# Shaping a minibinder for a DUF2249 protein

The target is a DUF2249 domain-containing protein from Betaproteobacteria.

Target sequence: MRVIDARGLEPPEPFERVMEALSVMEPEGQVLLILNREPFPLYRVLRVNGYRHETKAFPDGRFEIVISQGTG

Starting binder sequence: MIVRESRATMERMGRAAAIRDGIDPDALEVAGVALARLRDRDGRTVYNLFLFSKDRPDPIAHFRFTDAEYRRLQ

Predicted structure:
């Protein structure tokens, strides 16, 4: 599982790092994205490109988004 | 992978895609662009263009191109 901790990075760097990781992700692989806000626009981008996600929010304010290939 | 393409070319691609998709290309205040080459579940290349405004974390526009469409816009 590749981990991208994008907290504190300036836009658009978090987005670019996610896209790079997805471009090399193996079919059965996962990417963990960590942010301090929920990235709703990213979810649409993932869906139209055939990815799925699961998001968890934590008491410290972080969001953990696990991204994987969709099952089709 | 992030595709290294000239800013002018990516903006031209964005205008073409906006027109294709019925979006007024002049309504977009573009401060940044990014182009990513991804593959769909069938292994086909799909290019994803993202347009950003100043100081916002998320793209203000997102366009997808098949490999053939991308080549025609070069």
């Amino acid at each position: 599982m590749r981990v991208i901790d994008a907290r504190g990075l300036e836009p658009p760097e978090p987005f670019e790092r996610v896209m790079e990781a997805l471009s090399v992700m193996e079919p059965e692989g996962q990417v963990l994205l960590i942010l301090n806000r929920e990235p709703f626009p990213l979810y649409r981008v993932l869906r139209v490109n055939g990815y799925r996600h699961e998001t968890k929010a934590f008491p410290d304010g972080r969001f953990e988004i696990v991204i994987s290939q969709g099952t089709g | 992978m992030i595709v290294r393409e000239s800013r002018a070319t990516m903006e031209r691609m964005g205008r073409a895609a906006a027109i294709r998709d019925g979006i007024d290309p002049d309504a977009l205040e573009v401060a940044g662009v990014a182009l990513a080459r991804l593959r769909d579940r069938d292994g086909r290349t799909v290019y994803n263009l993202f347009l950003f405004s100043k100081d916002r974390p998320d793209p203000i526009a997102h366009f997808r191109f098949t490999d053939a469409e991308y080549r025609r816009l070069q």

All structures and binding effects here are predicted by a model, and experiments could tell a different story.

## The binder's loop at 58 and its first two strands

Round 1. Binder D58, in a loop, forms a salt bridge with target R37 and rests against target P41. What does D58→Q do?

Result: The variant is predicted to bind worse, and the starting design remains the current lead. Glutamine keeps the P41 contact but loses the salt bridge, while binder P57 also lets go of R37. The negative charge probably helps hold this loop against the arginine.

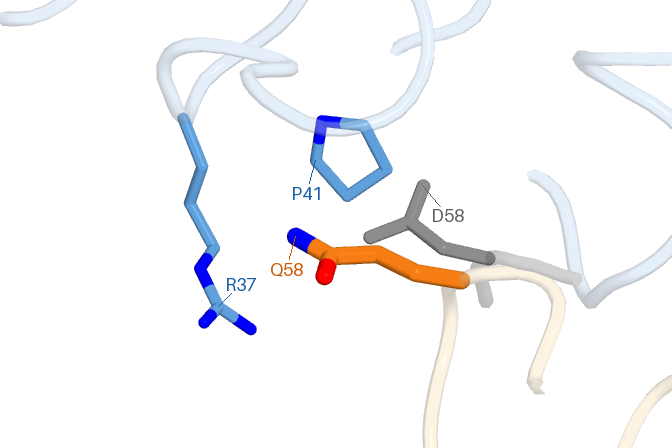
D58→Q beside target R37 and P41, with the old side chain in gray, the new one in orange and target residues in blue. Throughout, dashed lines are the polar contacts of just the one model drawn; a bond that most other predictions lack is treated as absent in the text.

Round 2. On the binder's first strand, L38 nestles against target L22, S23 and N49. How does L38→Y fare?

Result: Predicted binding is far weaker. The model cannot place this variant reliably, so its contacts are uncertain. Tyrosine's rigid ring may be too bulky for the space leucine fills.

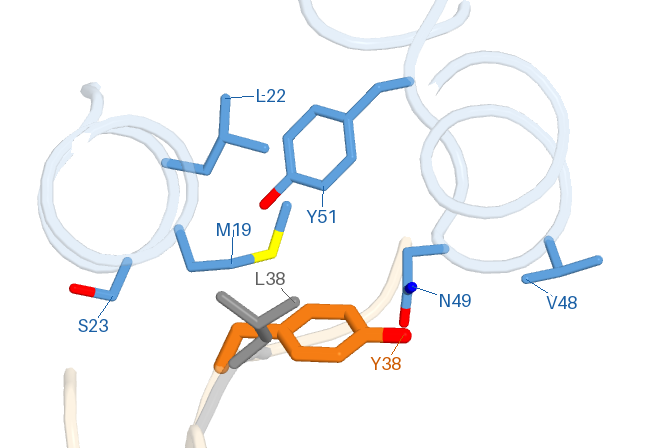
L38→Y laid onto the earlier design's pose, near target L22, S23, N49 and Y51.

Round 3. Binder A34, on the same strand, touches target E16. What happens with A34→S?

Result: This design is predicted to bind better and becomes the current lead. Serine stays against E16 and adds a hydrogen bond to it. The likely benefit is a donor for the carboxylate with very little extra bulk.

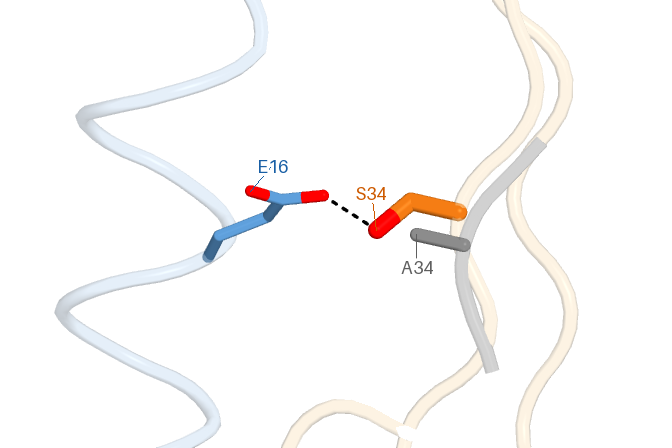
A34→S next to target E16.

Round 4. On the binder's second strand, F52 lies against target P12 and F15. What is the effect of F52→R?

Result: The mutation is predicted to destabilize the complex severely, and no trustworthy bound arrangement emerges. Proline and phenylalanine offer nonpolar rings, which presumably suit an aromatic partner much better than a flexible, charged one.

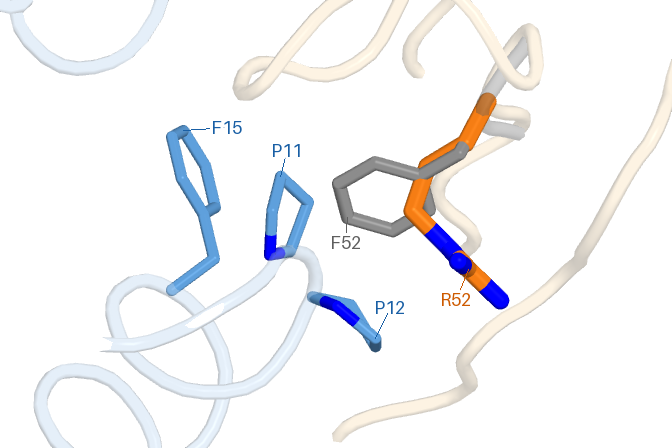
F52→R with target P11, P12 and F15.

## The binder's first strand and first helix

Round 5. Binder G32, on the first strand, has no consistent contact with the target. What comes of G32→L?

Result: The variant is predicted to bind more tightly, so L32 joins S34 in the current lead. Leucine reaches target P11, and elsewhere binder H62 gains a hydrogen bond to target R44. Covering the proline probably helps, and replacing a flexible glycine may also steady the strand.

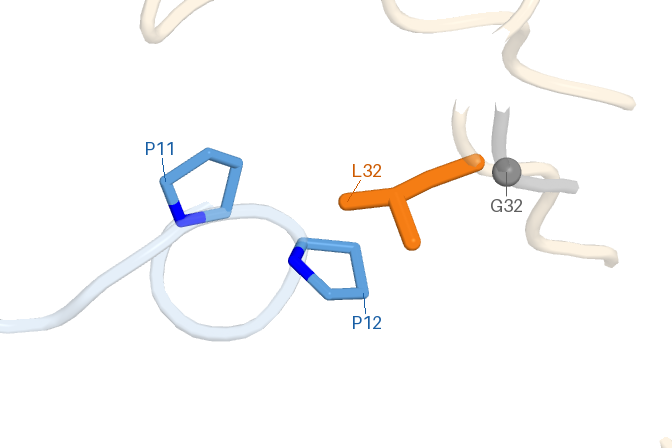
G32→L beside target P11 and P12.

Round 6. A17, in the binder's first helix, also lacks a lasting target contact. How does A17→L compare?

Result: It is predicted to stabilize the complex and is carried forward with L32 and S34. Leucine makes no regular contact with the target either, though binder L38 and N48 now touch target M19. The effect may be indirect, through the binder's own packing, but the contacts do not establish a cause.

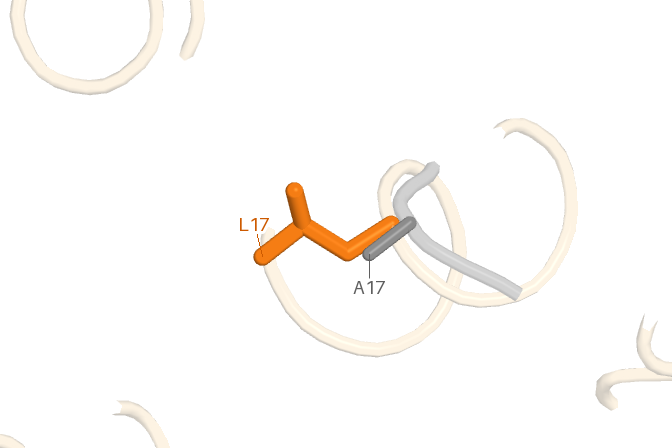
A17→L, with no target residue close enough to be drawn.

Round 7. Back on the first strand, binder A36 sits against target M19. What follows from A36→Y?

Result: Much worse binding is predicted. Tyrosine still touches M19, but binder L32 slides from target P11 to P12. Binder I2 shifts its contact from target E16 to E20 while losing its backbone hydrogen bond to E20. The large ring seems to push the surrounding interface out of position.

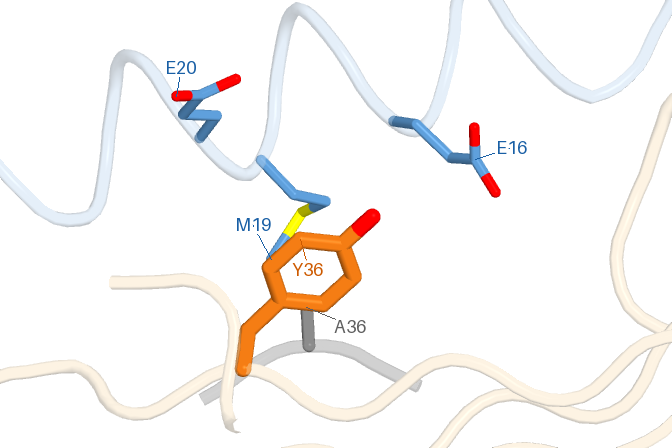
A36→Y among target E16, M19 and E20.

Round 8. In the current lead, binder L38 touches target M19 as well as L22, S23 and N49. What does L38→Y do in this setting?

Result: Again the variant is predicted to bind far more weakly. Tyrosine keeps S23 and reaches target Y51, forming a hydrogen bond there, but gives up M19, L22 and N49. Binder M1 also loses its hydrogen bond to S23, and binder F52 leaves target F15. The new polar contact apparently cannot replace leucine's nonpolar fit.

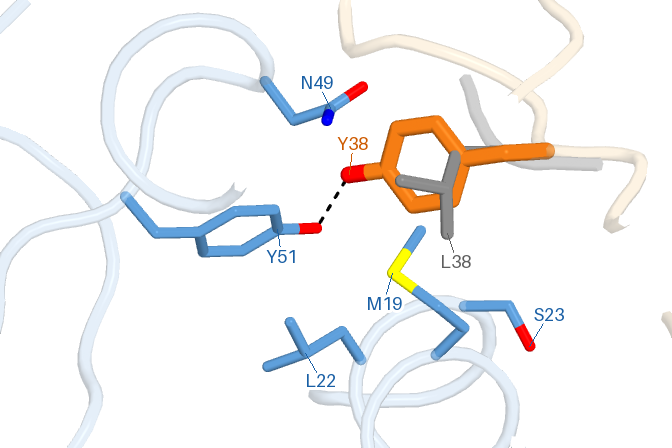
L38→Y with target M19, L22, S23, N49 and Y51.

## Around target N49

Round 9. Binder N48, on the second strand, touches target M19 and hydrogen-bonds to target N49. How does the complex respond to N48→H?

Result: It is predicted to be strongly destabilized. Histidine preserves the N49 bond but trades M19 for target V45, and binder R64 loses its hydrogen bond to the backbone of target V48. This suggests that asparagine's compact shape matters alongside its polarity.

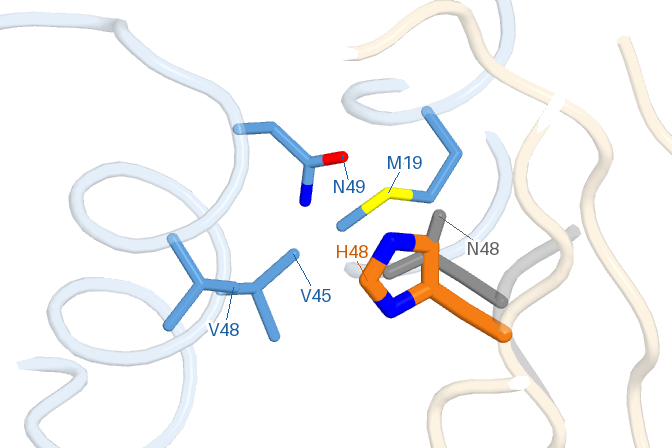
N48→H near target M19, V45, V48 and N49.

Round 10. Nearby on that strand, binder V46 only grazes target N49. What about V46→T?

Result: Predicted binding is essentially unchanged, and the current lead keeps valine. Threonine is similar in shape and just as marginal a partner for N49, so its hydroxyl probably has little to do.

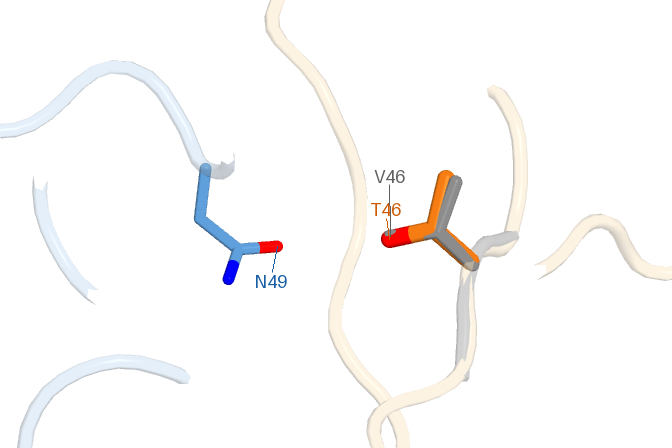
V46→T beside target N49.

## The binder's loops and N-terminus

Round 11. Binder D58 now contacts target F15 and P41 alongside its salt bridge to target R37. What does D58→W bring?

Result: The design is predicted to bind worse. Tryptophan spreads across target F15, L35, R37, P39 and P41, but cannot form the salt bridge. A broader footprint appears to be worth less here than the charge pair.

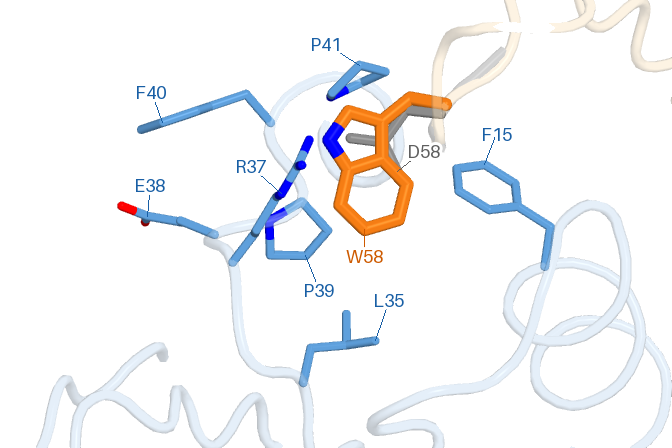
D58→W with target residues including F15, L35, R37, P39 and P41.

Round 12. Asparagine is a neutral match in size for binder D58, the partner of target R37. How does D58→N turn out?

Result: This variant, too, is predicted to bind more weakly. Asparagine retains only the contact with target P41. Since glutamine, tryptophan and a near copy of aspartate all fall short, lost charge is the simplest shared explanation.

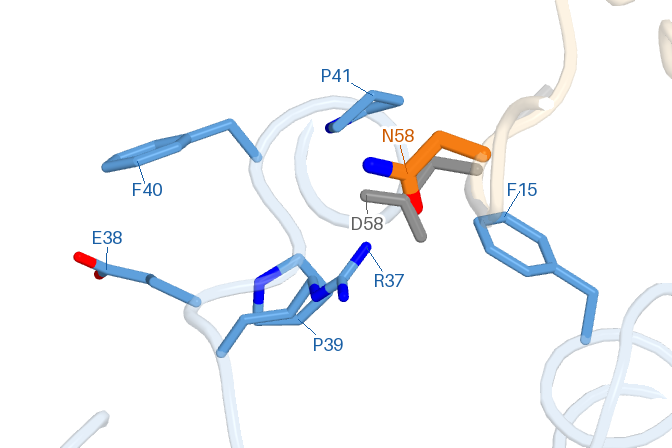
D58→N near target F15 and the stretch from R37 to P41.

Round 13. At the binder's N-terminus, M1 makes a backbone hydrogen bond to target S23. What happens with M1→Q?

Result: The variant is predicted to bind about as well as the current lead, which retains methionine. Glutamine's backbone bonds to target E20 as well as S23, while binder R41 and F52 lose touch with target G72 and F15, respectively. The side chain may matter little because this position works through its backbone.

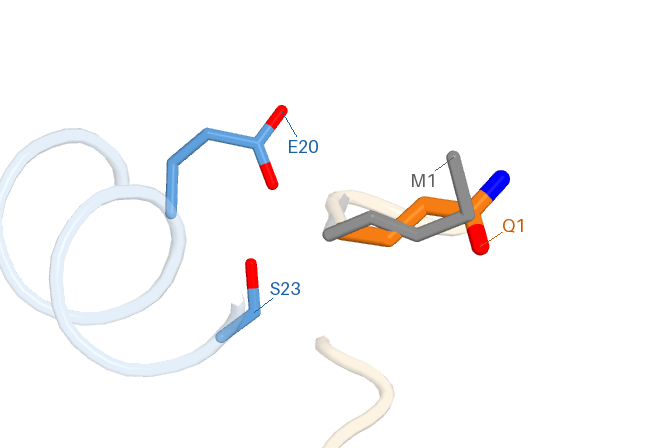
M1→Q alongside target E20 and S23.

Round 14. Binder P59, a loop residue, leans on target F15. Where does P59→I leave the design?

Result: It is predicted to bind far worse. Isoleucine touches both F15 and target P41, yet binder F50 loses F15, and binder L38 and N48 lose target M19. Proline's rigidity may set a loop shape that lets the strands settle onto the target.

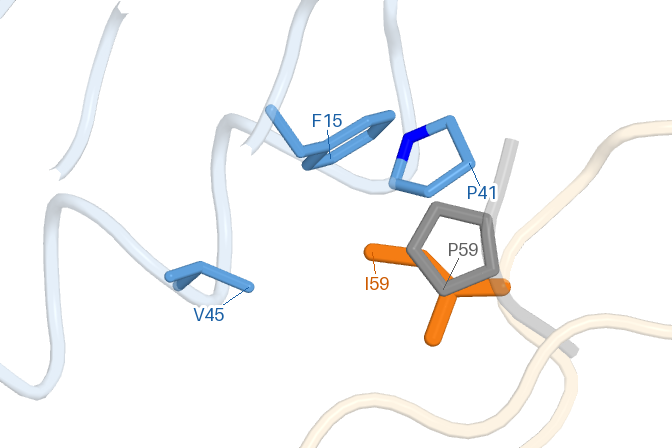
P59→I with target F15, P41 and V45.

## Around target P11 to M19 and R37

Round 15. Binder S34 lies against target P12 and E16 and hydrogen-bonds to the latter. What is the effect of S34→N?

Result: Binding is predicted to be much weaker. Asparagine still bonds to E16 but no longer meets P12, and binder D58 parts from target F15. Taken with the alanine comparison, this points to a site that favors a hydrogen bond donor only if it is small.

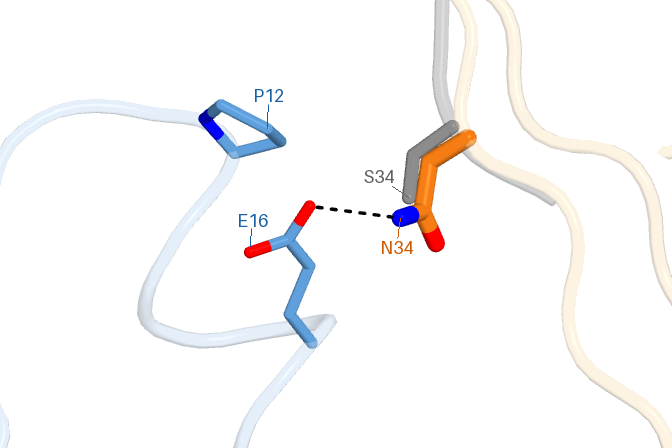
S34→N beside target P12 and E16.

Round 16. From the second strand, binder F50 contacts target F15, M19 and V45. How does F50→S fare?

Result: The mutation is predicted to destabilize the complex greatly. Serine reaches only F15, and binder L38 loses target L22. A salt bridge appears between binder R4 and target E16, but it likely cannot make up for leaving a hydrophobic patch poorly covered.

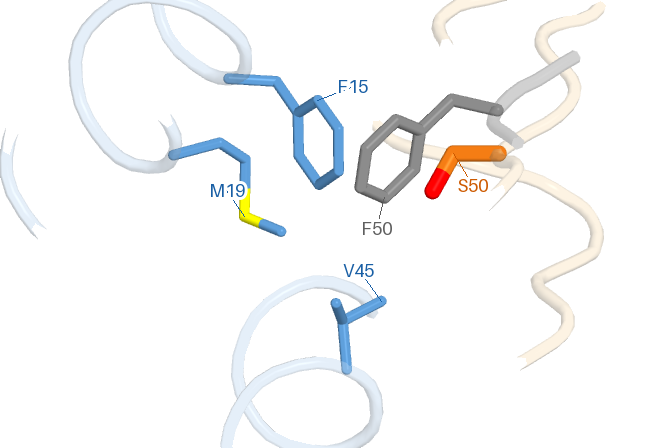
F50→S among target F15, M19 and V45.

Round 17. Binder P57, in the loop just before D58, rests on target R37. What does P57→G do?

Result: The variant is predicted to bind far more weakly. Glycine loses R37 and merely brushes target P11, while binder D58 comes away from target F15. Removing the proline ring probably costs both contact surface and loop stiffness.

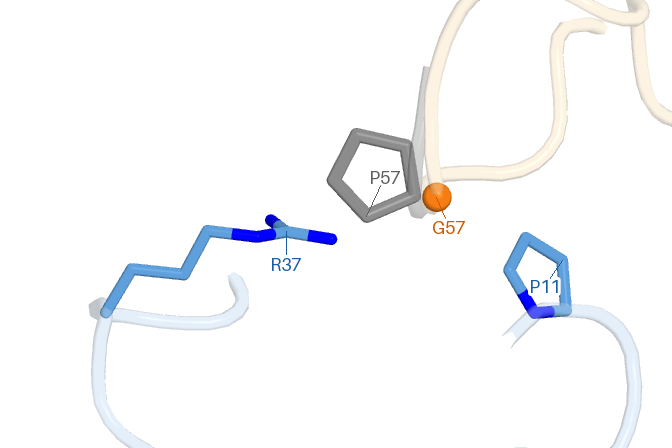
P57→G near target P11 and R37.

## What this target wants from a binder

The best design is the lead from round 6, carrying A17→L, G32→L and A34→S. It is predicted to bind far better than the starting design, and its interface is modelled with confidence.

Final binder sequence: MIVRESRATMERMGRALAIRDGIDPDALEVALVSLARLRDRDGRTVYNLFLFSKDRPDPIAHFRFTDAEYRRLQ

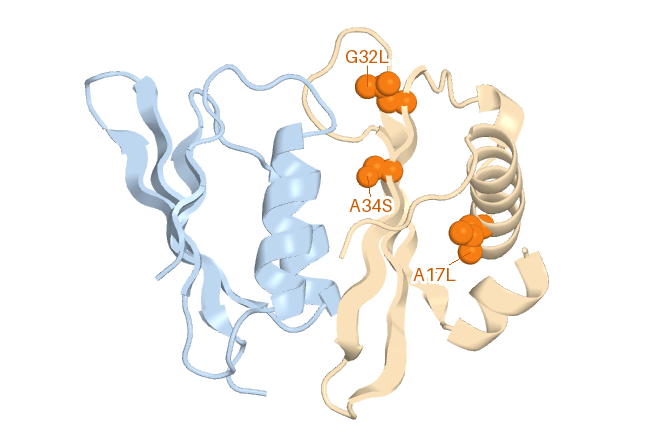
The final complex, with the target in pale blue, the binder in pale orange and side chains that differ from the start as orange spheres.

The predictions favor well-fitted nonpolar cover for target P11, P12, F15, M19, L22 and V45. The binder supplies it with phenylalanines at 50 and 52, leucines at 32 and 38, and a small alanine at 36. Away from the interface, leucine is preferred to alanine at binder position 17.

Among the binder's polar residues, they favor a small donor at 34 for target E16, a compact amide at 48 for target N49, and a negative charge at 58 for target R37, flanked by prolines at 57 and 59. Binder positions 1 and 46 appear to tolerate the substitutions tried.

They argue against tyrosine at binder positions 36 and 38, larger polar residues at 34 and 48, polar or charged replacements for F50 and F52, and removing the loop's charge or prolines. An added contact is seldom predicted to pay off when it displaces a good existing fit.